# Side-chain choices in a nanobody against a STAS domain

The target was a STAS domain-containing protein from Xanthomonadaceae. Its site combined a largely nonpolar helical surface with a loop near the end of the chain.

Target sequence: MTATCTRQDDTLTFSGTLDRAAVAGLWTQLQKSVAGVRRFDLSAVDGVDSAGLALLAEIAALAGGPVSVQGHPAGLDELRTAYRLQDDLSFAA

Starting nanobody (VHH) sequence: QLQLVESGGGLVQAGGSMRLSCAASRNIITYLVGWHRQAPGKQRELVAKIFASLTYYADSVKGRFTISRDNTKNTVYLQMNSLKVEDTAVYYCAAWFHFEDLEYWGQGTQVTVSS

Predicted starting complex, target first:
Amino acid sequence: MTATCTRQDDTLTFSGTLDRAAVAGLWTQLQKSVAGVRRFDLSAVDGVDSAGLALLAEIAALAGGPVSVQGHPAGLDELRTAYRLQDDLSFAA
Amino acid sequence: QLQLVESGGGLVQAGGSMRLSCAASRNIITYLVGWHRQAPGKQRELVAKIFASLTYYADSVKGRFTISRDNTKNTVYLQMNSLKVEDTAVYYCAAWFHFEDLEYWGQGTQVTVSS
Repeated sequence: MTATCTRQDDTLTFSGTLDRAAVAGLWTQLQKSVAGVRRFDLSAVDGVDSAGLALLAEIAALAGGPVSVQGHPAGLDELRTAYRLQDDLSFAA
Repeated sequence: QLQLVESGGGLVQAGGSMRLSCAASRNIITYLVGWHRQAPGKQRELVAKIFASLTYYADSVKGRFTISRDNTKNTVYLQMNSLKVEDTAVYYCAAWFHFEDLEYWGQGTQVTVSS
């Protein structure tokens, strides 16, 4: 699956599978600036592994605040719980 | 096998600063990495943790300590400022990865803050 990401206003919309194979290309596409991003739309994402989660967490950190996450791709809830991340990809207090 | 080696501890006067390093034997970007400390007669406690660029700090060190990473060196740092005598402890680096279901620990480095 080819993973994609597009931005509209404050929302990043992802598709495909967010895994180790995809993260390098997506990071190259996104690293310039993600300032002001407030939402990840993952409703078209098939699955997320730990490398995909690390990418999303990195983008959230660079955006300068918590982000809302839409969608429940396979793997995300399990990994979020295992790493003790809240729905907004921040650490639970 | 992941190996963690702490360095940078020692003796420092109260109000001083010190930087601890945790060098990993391989890439740890997908690991949850934390600094823990154990003072004499006390239980080991979490000080700070980092995953990617997300950070968390215990209330006792917020505003004084900063955790960071350099992925090109597979190293996580703990910058400790405004040190207090109560920060005296052995500091340990720990790393955890979901699929390995194991916690990896360094041997610890002593930090002693004198008044």

Residues are numbered sequentially along each chain, not by an antibody scheme. All structures and outcomes were computed rather than measured, and real binding may differ.

In the starting model, the binder's CDR2 loop lay against target A54, A57, E58 and F91, while CDR1 and CDR3 gathered around target Y83. Each mutant was built on, and compared with, the working design, meaning the best so far.

## 1. A52V

The binder received A52V in CDR2, and predicted binding declined. Alanine had rested against target E58, whereas valine gave no reliable model of the complex. Its branched side chain may have needed more room than the helix allowed.

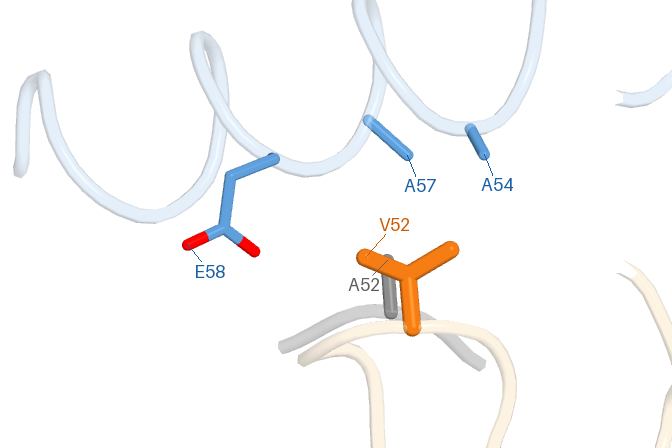
A52V beside target A54, A57 and E58, with the old side chain gray, the new one orange and target residues blue. Only one of the repeated predictions is pictured each time, with dashes for its possible hydrogen bonds; the description keeps to bonds found in a majority of the models.

## 2. Y56F

For Y56F, the prediction was about level with the working design. Both rings lay against target F91 and A93, suggesting that the hydroxyl added little at this CDR2 position. Tyrosine stayed.

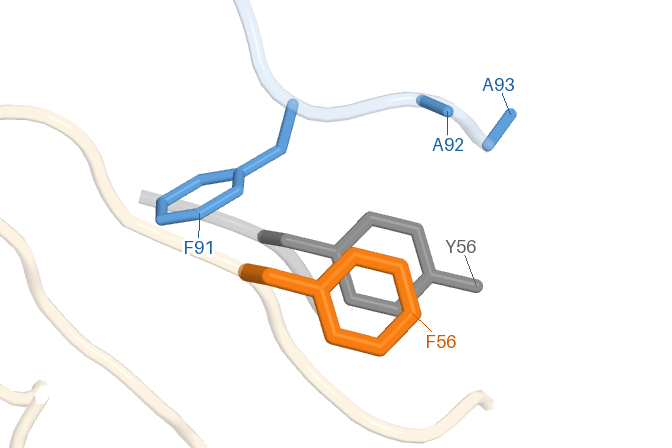
Y56F with target F91, A92 and A93.

## 3. L54V

The L54V mutant showed improved predicted binding and became the working design. In CDR2, leucine had touched target A57, L85 and F91; valine exchanged L85 for S90. Binder H98 also gained a backbone hydrogen bond to target Y83, so the shorter side chain may have let the whole binder settle better.

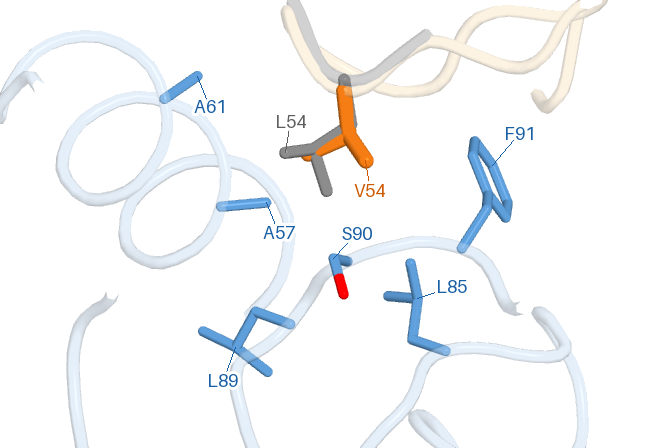
L54V among target A57, L85, S90 and F91.

## 4. K49Q and F51V

Together, K49Q and F51V sharply reduced predicted binding. In CDR2, K49 had touched target F91, while F51 had nestled among target L53, A54, A57, Y83, L85 and F91. The mutant could not be placed with confidence. Removing the ring plausibly left a hydrophobic gap, but the two mutations' effects could not be separated.

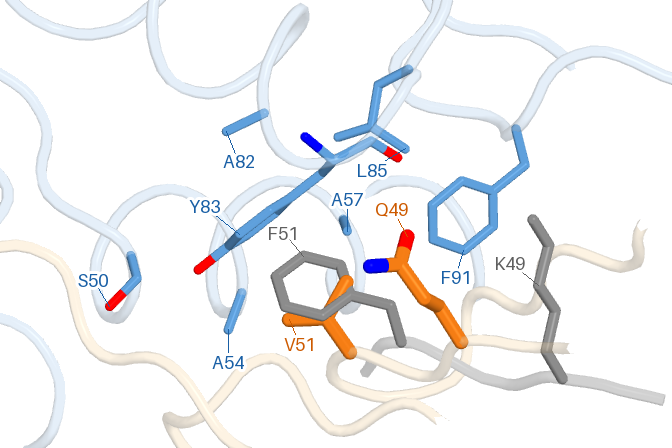
K49Q and F51V with target A54, A57, Y83, L85 and F91.

## 5. S53Y

With S53Y, the modelled complex seemed far more loosely bound. This CDR2 serine had held target E58 through backbone and side-chain hydrogen bonds. Tyrosine gave no dependable arrangement, perhaps because its bulky ring carried the hydroxyl too far out to replace serine's.

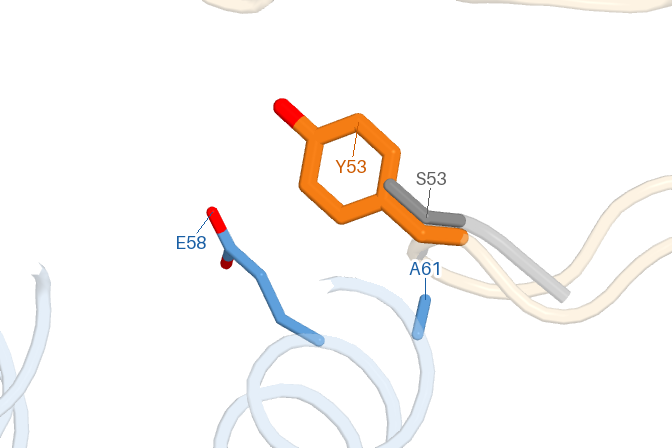
S53Y near target E58 and A61.

## 6. W96F

With W96F in place, the binder was predicted to underperform the working design. The CDR3 tryptophan had covered target A82 and Y83, but phenylalanine reached only Y83. Binder H98 gained packing and a hydrogen bond with target E78, apparently too little to make up for the smaller ring.

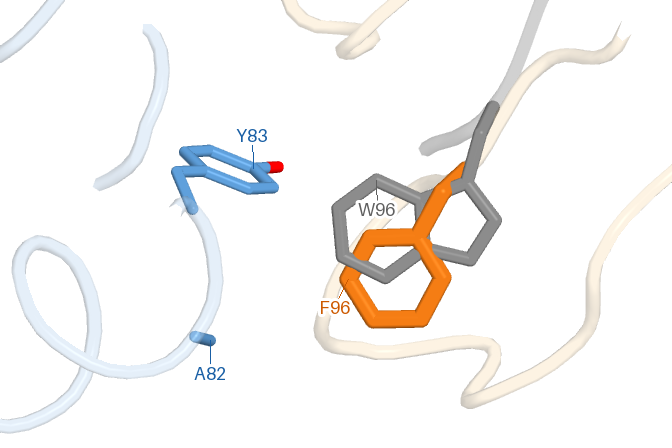
W96F against target A82 and Y83.

## 7. A52V alongside V54

A52V was made again, now in the design carrying V54, and predicted binding fell steeply. Here alanine had touched target A54 and A57 as well as E58, and valine again left the binder's placement uncertain. A closer fit against the helix could explain the heavier penalty.

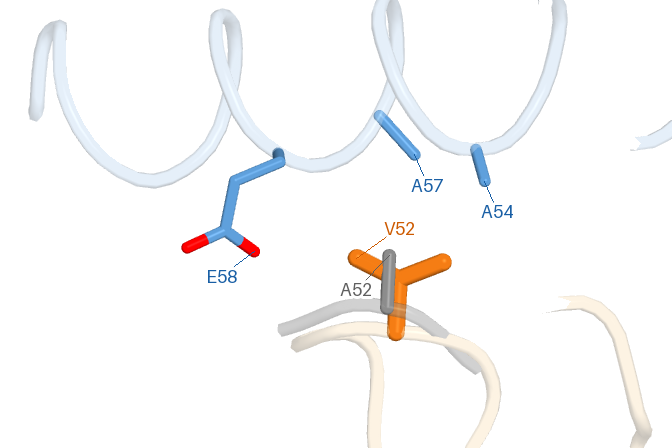
A52V facing target A54, A57 and E58.

## 8. L32M

For L32M, the prediction was a large step back from the working design. This CDR1 leucine had bridged target Y83 and F91, and no trustworthy complex emerged with methionine. Although also hydrophobic, its flexible, unbranched chain may have fitted those rings less well.

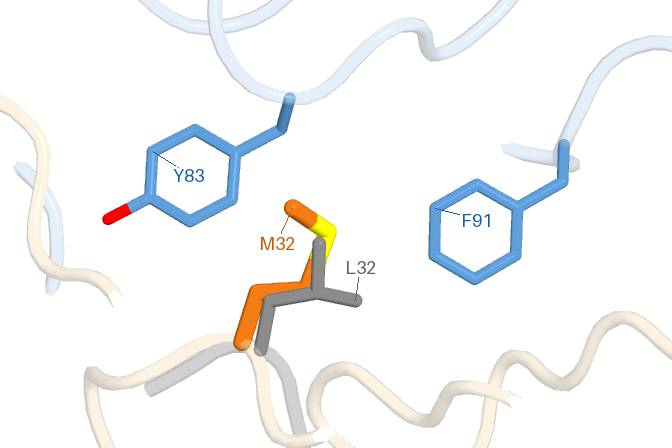
L32M with target Y83 and F91.

## 9. V54N

The V54N mutant showed greatly reduced predicted binding. Valine had sat against target A57, S90 and F91, whereas asparagine yielded no convincing placement. Burying an amide without good hydrogen-bond partners is costly, a likely problem in this mostly nonpolar spot.

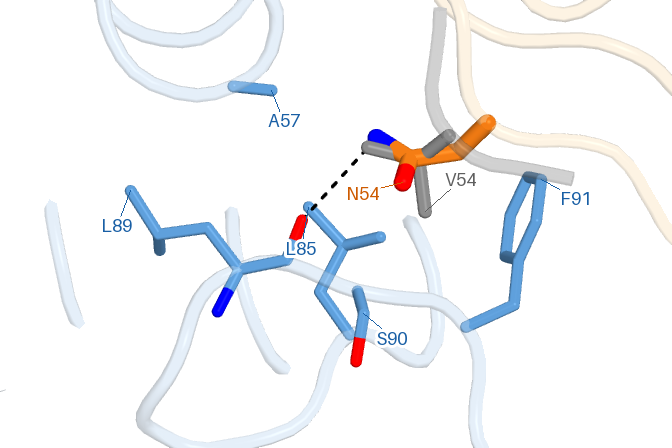
V54N near target A57, S90 and F91.

## 10. V54I

In this binder, V54I weakened predicted binding severely. Isoleucine kept valine's contacts and added target L89, but binder A52 lost touch with target A57. The extra carbon may have nudged CDR2 outward, though the contacts hardly explained so large a drop.

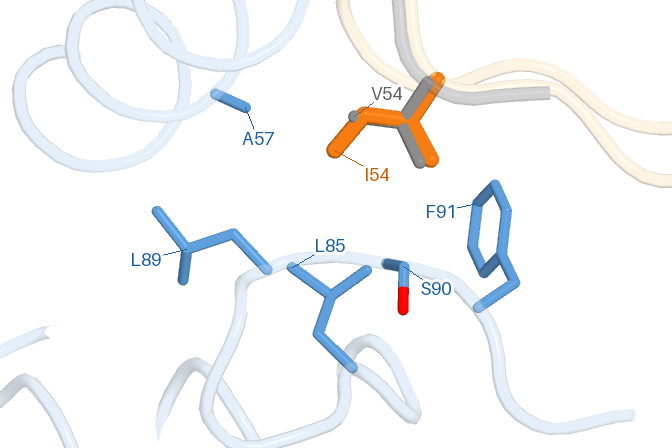
V54I among target A57, L89, S90 and F91.

## 11. F51M

With F51M, the computed complex seemed much more loosely bound. The ring had filled the hollow lined by target L53, A54, A57, Y83, L85 and F91, and methionine produced no reliable fit. Since binder K49 was unchanged this time, the result suggested that F51's broad, rigid ring mattered in itself.

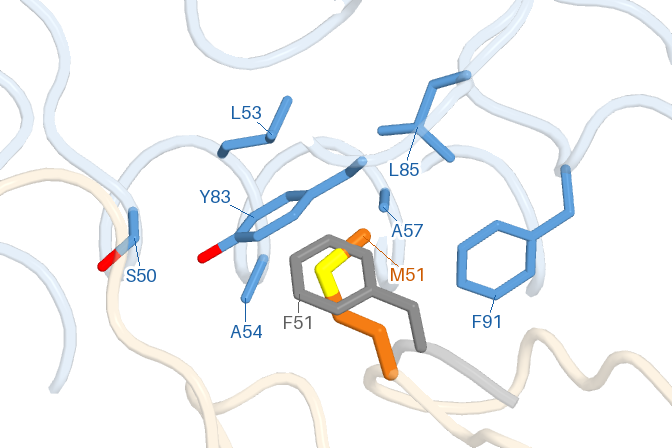
F51M with target L53, A54, A57, Y83, L85 and F91.

## 12. T30D

With T30D in place, the binder was predicted to outperform the working design, and replaced it. In CDR1, threonine had touched target S50 and A51 and made a backbone hydrogen bond to Y83. Aspartate kept these, adding a salt bridge to target R20 and a hydrogen bond to S50. Pairing its negative charge with the arginine probably drove the gain.

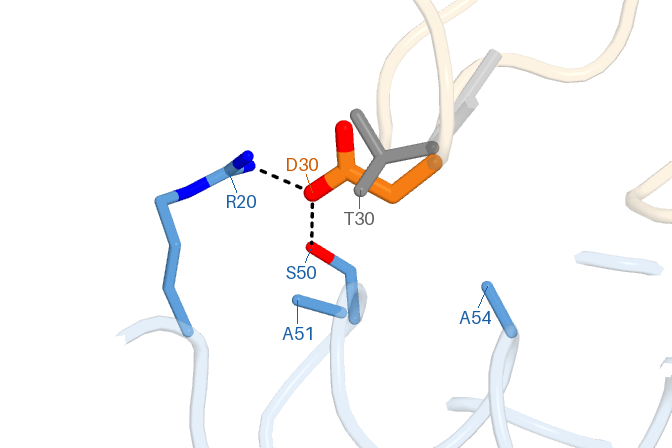
T30D beside target R20, S50 and A51.

## 13. D30H

The binder next received D30H, and predicted binding dropped heavily. Aspartate had engaged target R20 and S50, while histidine left the complex poorly defined. Larger and mostly neutral, it presumably could not replace the charge pair.

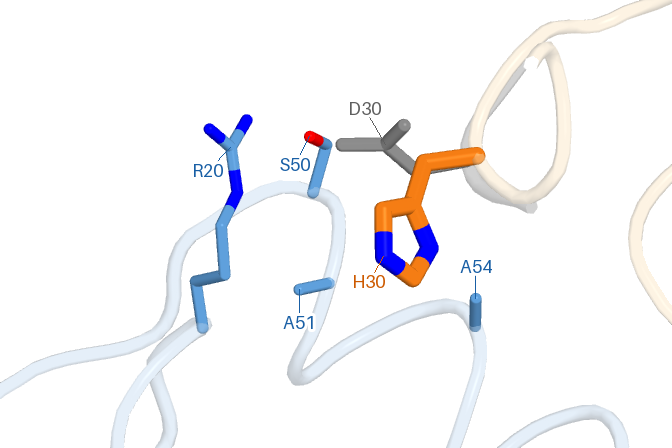
D30H near target R20, S50 and A51.

## 14. H98M

For H98M, the prediction was a regression from the working design. Methionine preserved this CDR3 position's packing against target L79, A82 and Y83, and binder F99 gained contact with L79. However, the backbone hydrogen bond to Y83 disappeared, suggesting that histidine had helped position the loop.

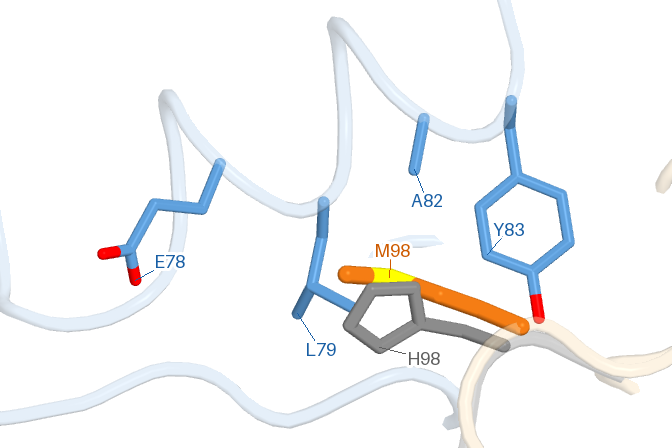
H98M with target L79, A82 and Y83.

## 15. N27E and F97A

The mutant carrying N27E and F97A showed stronger predicted binding, and both mutations were kept. In CDR1, N27 had only grazed target R20, and glutamate found no lasting partner. In CDR3, F97 had brushed target S50 and Y83, and alanine retained a faint contact with Y83. These marginal contacts did not explain the gain, and neither mutation could be credited alone.

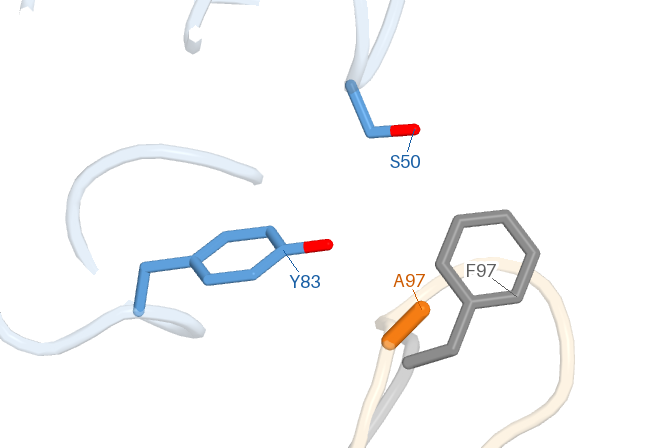
F97A beside target S50 and Y83.

## 16. V54F

In this binder, V54F greatly reduced expected binding. Phenylalanine added target A60, A61 and L89 to valine's partners, but binder A52 lost contact with target A54. As with isoleucine, a longer reach seemed to disturb the fit nearby: touching more of the target need not help.

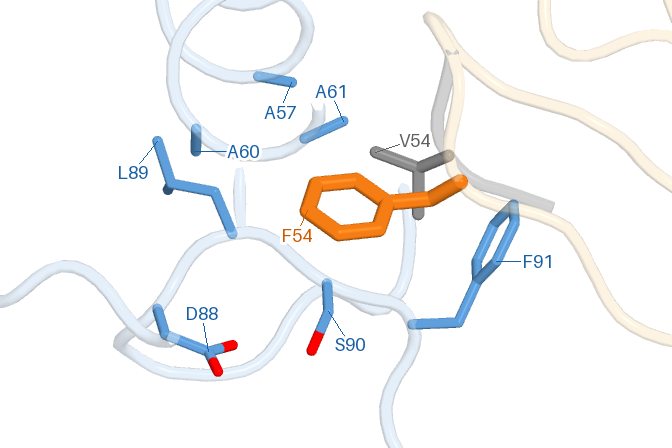
V54F among target A57, A60, A61, L89 and F91.

## 17. F99Y

With F99Y, the modelled complex seemed more tightly bound, and the mutation was carried forward. Both CDR3 rings only skimmed target R20 and S50, and binder H98 lost its contact with target A82. A hydroxyl might suit this polar edge, but the contacts offered no clear explanation.

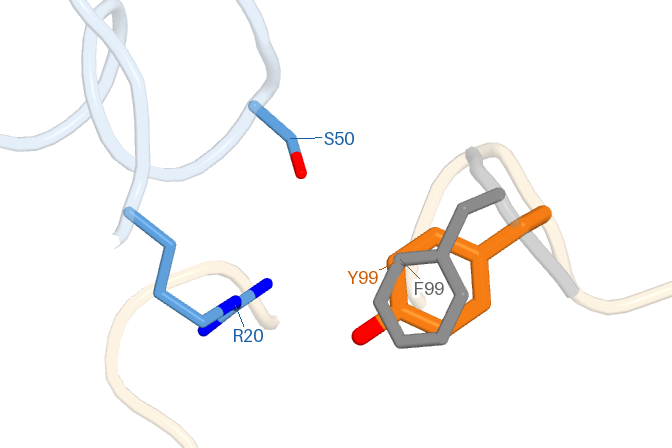
F99Y near target R20 and S50.

## 18. D30Y

With D30Y in place, the binder was predicted to fall far short of the working design. Tyrosine lay against target S50 and A51 and kept the backbone hydrogen bond to Y83, while binder H98 regained target A82. The R20 salt bridge and S50 hydrogen bond vanished, again pointing to the value of the carboxylate.

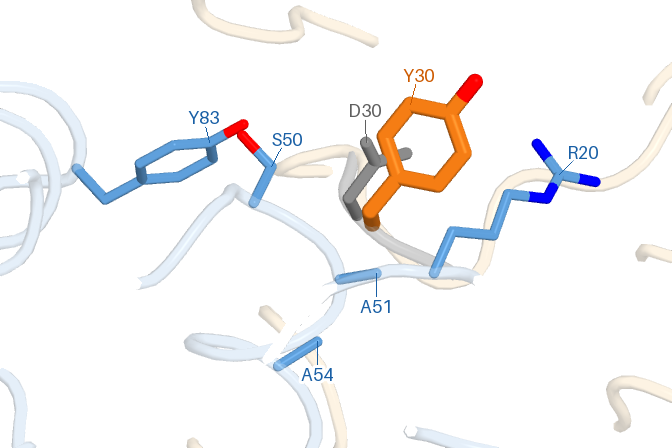
D30Y with target R20, S50, A51 and Y83.

## What this target wants from a binder

Mutant 17 was the best overall. It carried N27E, T30D, L54V, F97A and F99Y, had a confidently modelled interface, and was predicted to bind far better than the start.

Final sequence: QLQLVESGGGLVQAGGSMRLSCAASREIIDYLVGWHRQAPGKQRELVAKIFASVTYYADSVKGRFTISRDNTKNTVYLQMNSLKVEDTAVYYCAAWAHYEDLEYWGQGTQVTVSS

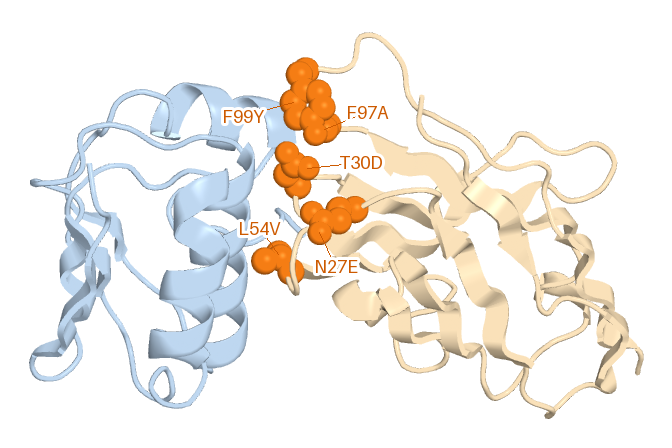
The final complex, with the target pale blue, the binder pale orange and side chains that differ from the start as orange spheres.

The predictions favored a closely fitted hydrophobic core around target Y83 and F91, with the binder supplying phenylalanine at 51, leucine at 32 and tryptophan at 96. Binder K49 and Y56 also touched F91; the lysine was never changed alone, and phenylalanine served about equally at 56.

Around that core, they favored specific polar partners: binder D30 for target R20 and S50, binder S53 for target E58, and binder H98 with its backbone hydrogen bond to target Y83. Near target A57, they preferred compact nonpolar side chains, alanine at binder position 52 and valine at 54.

The changes to avoid in the binder, on these predictions, were extra bulk at 52, 53 or 54, an amide at 54, rings at 30, a smaller ring at 96, and methionine at 32, 51 or 98.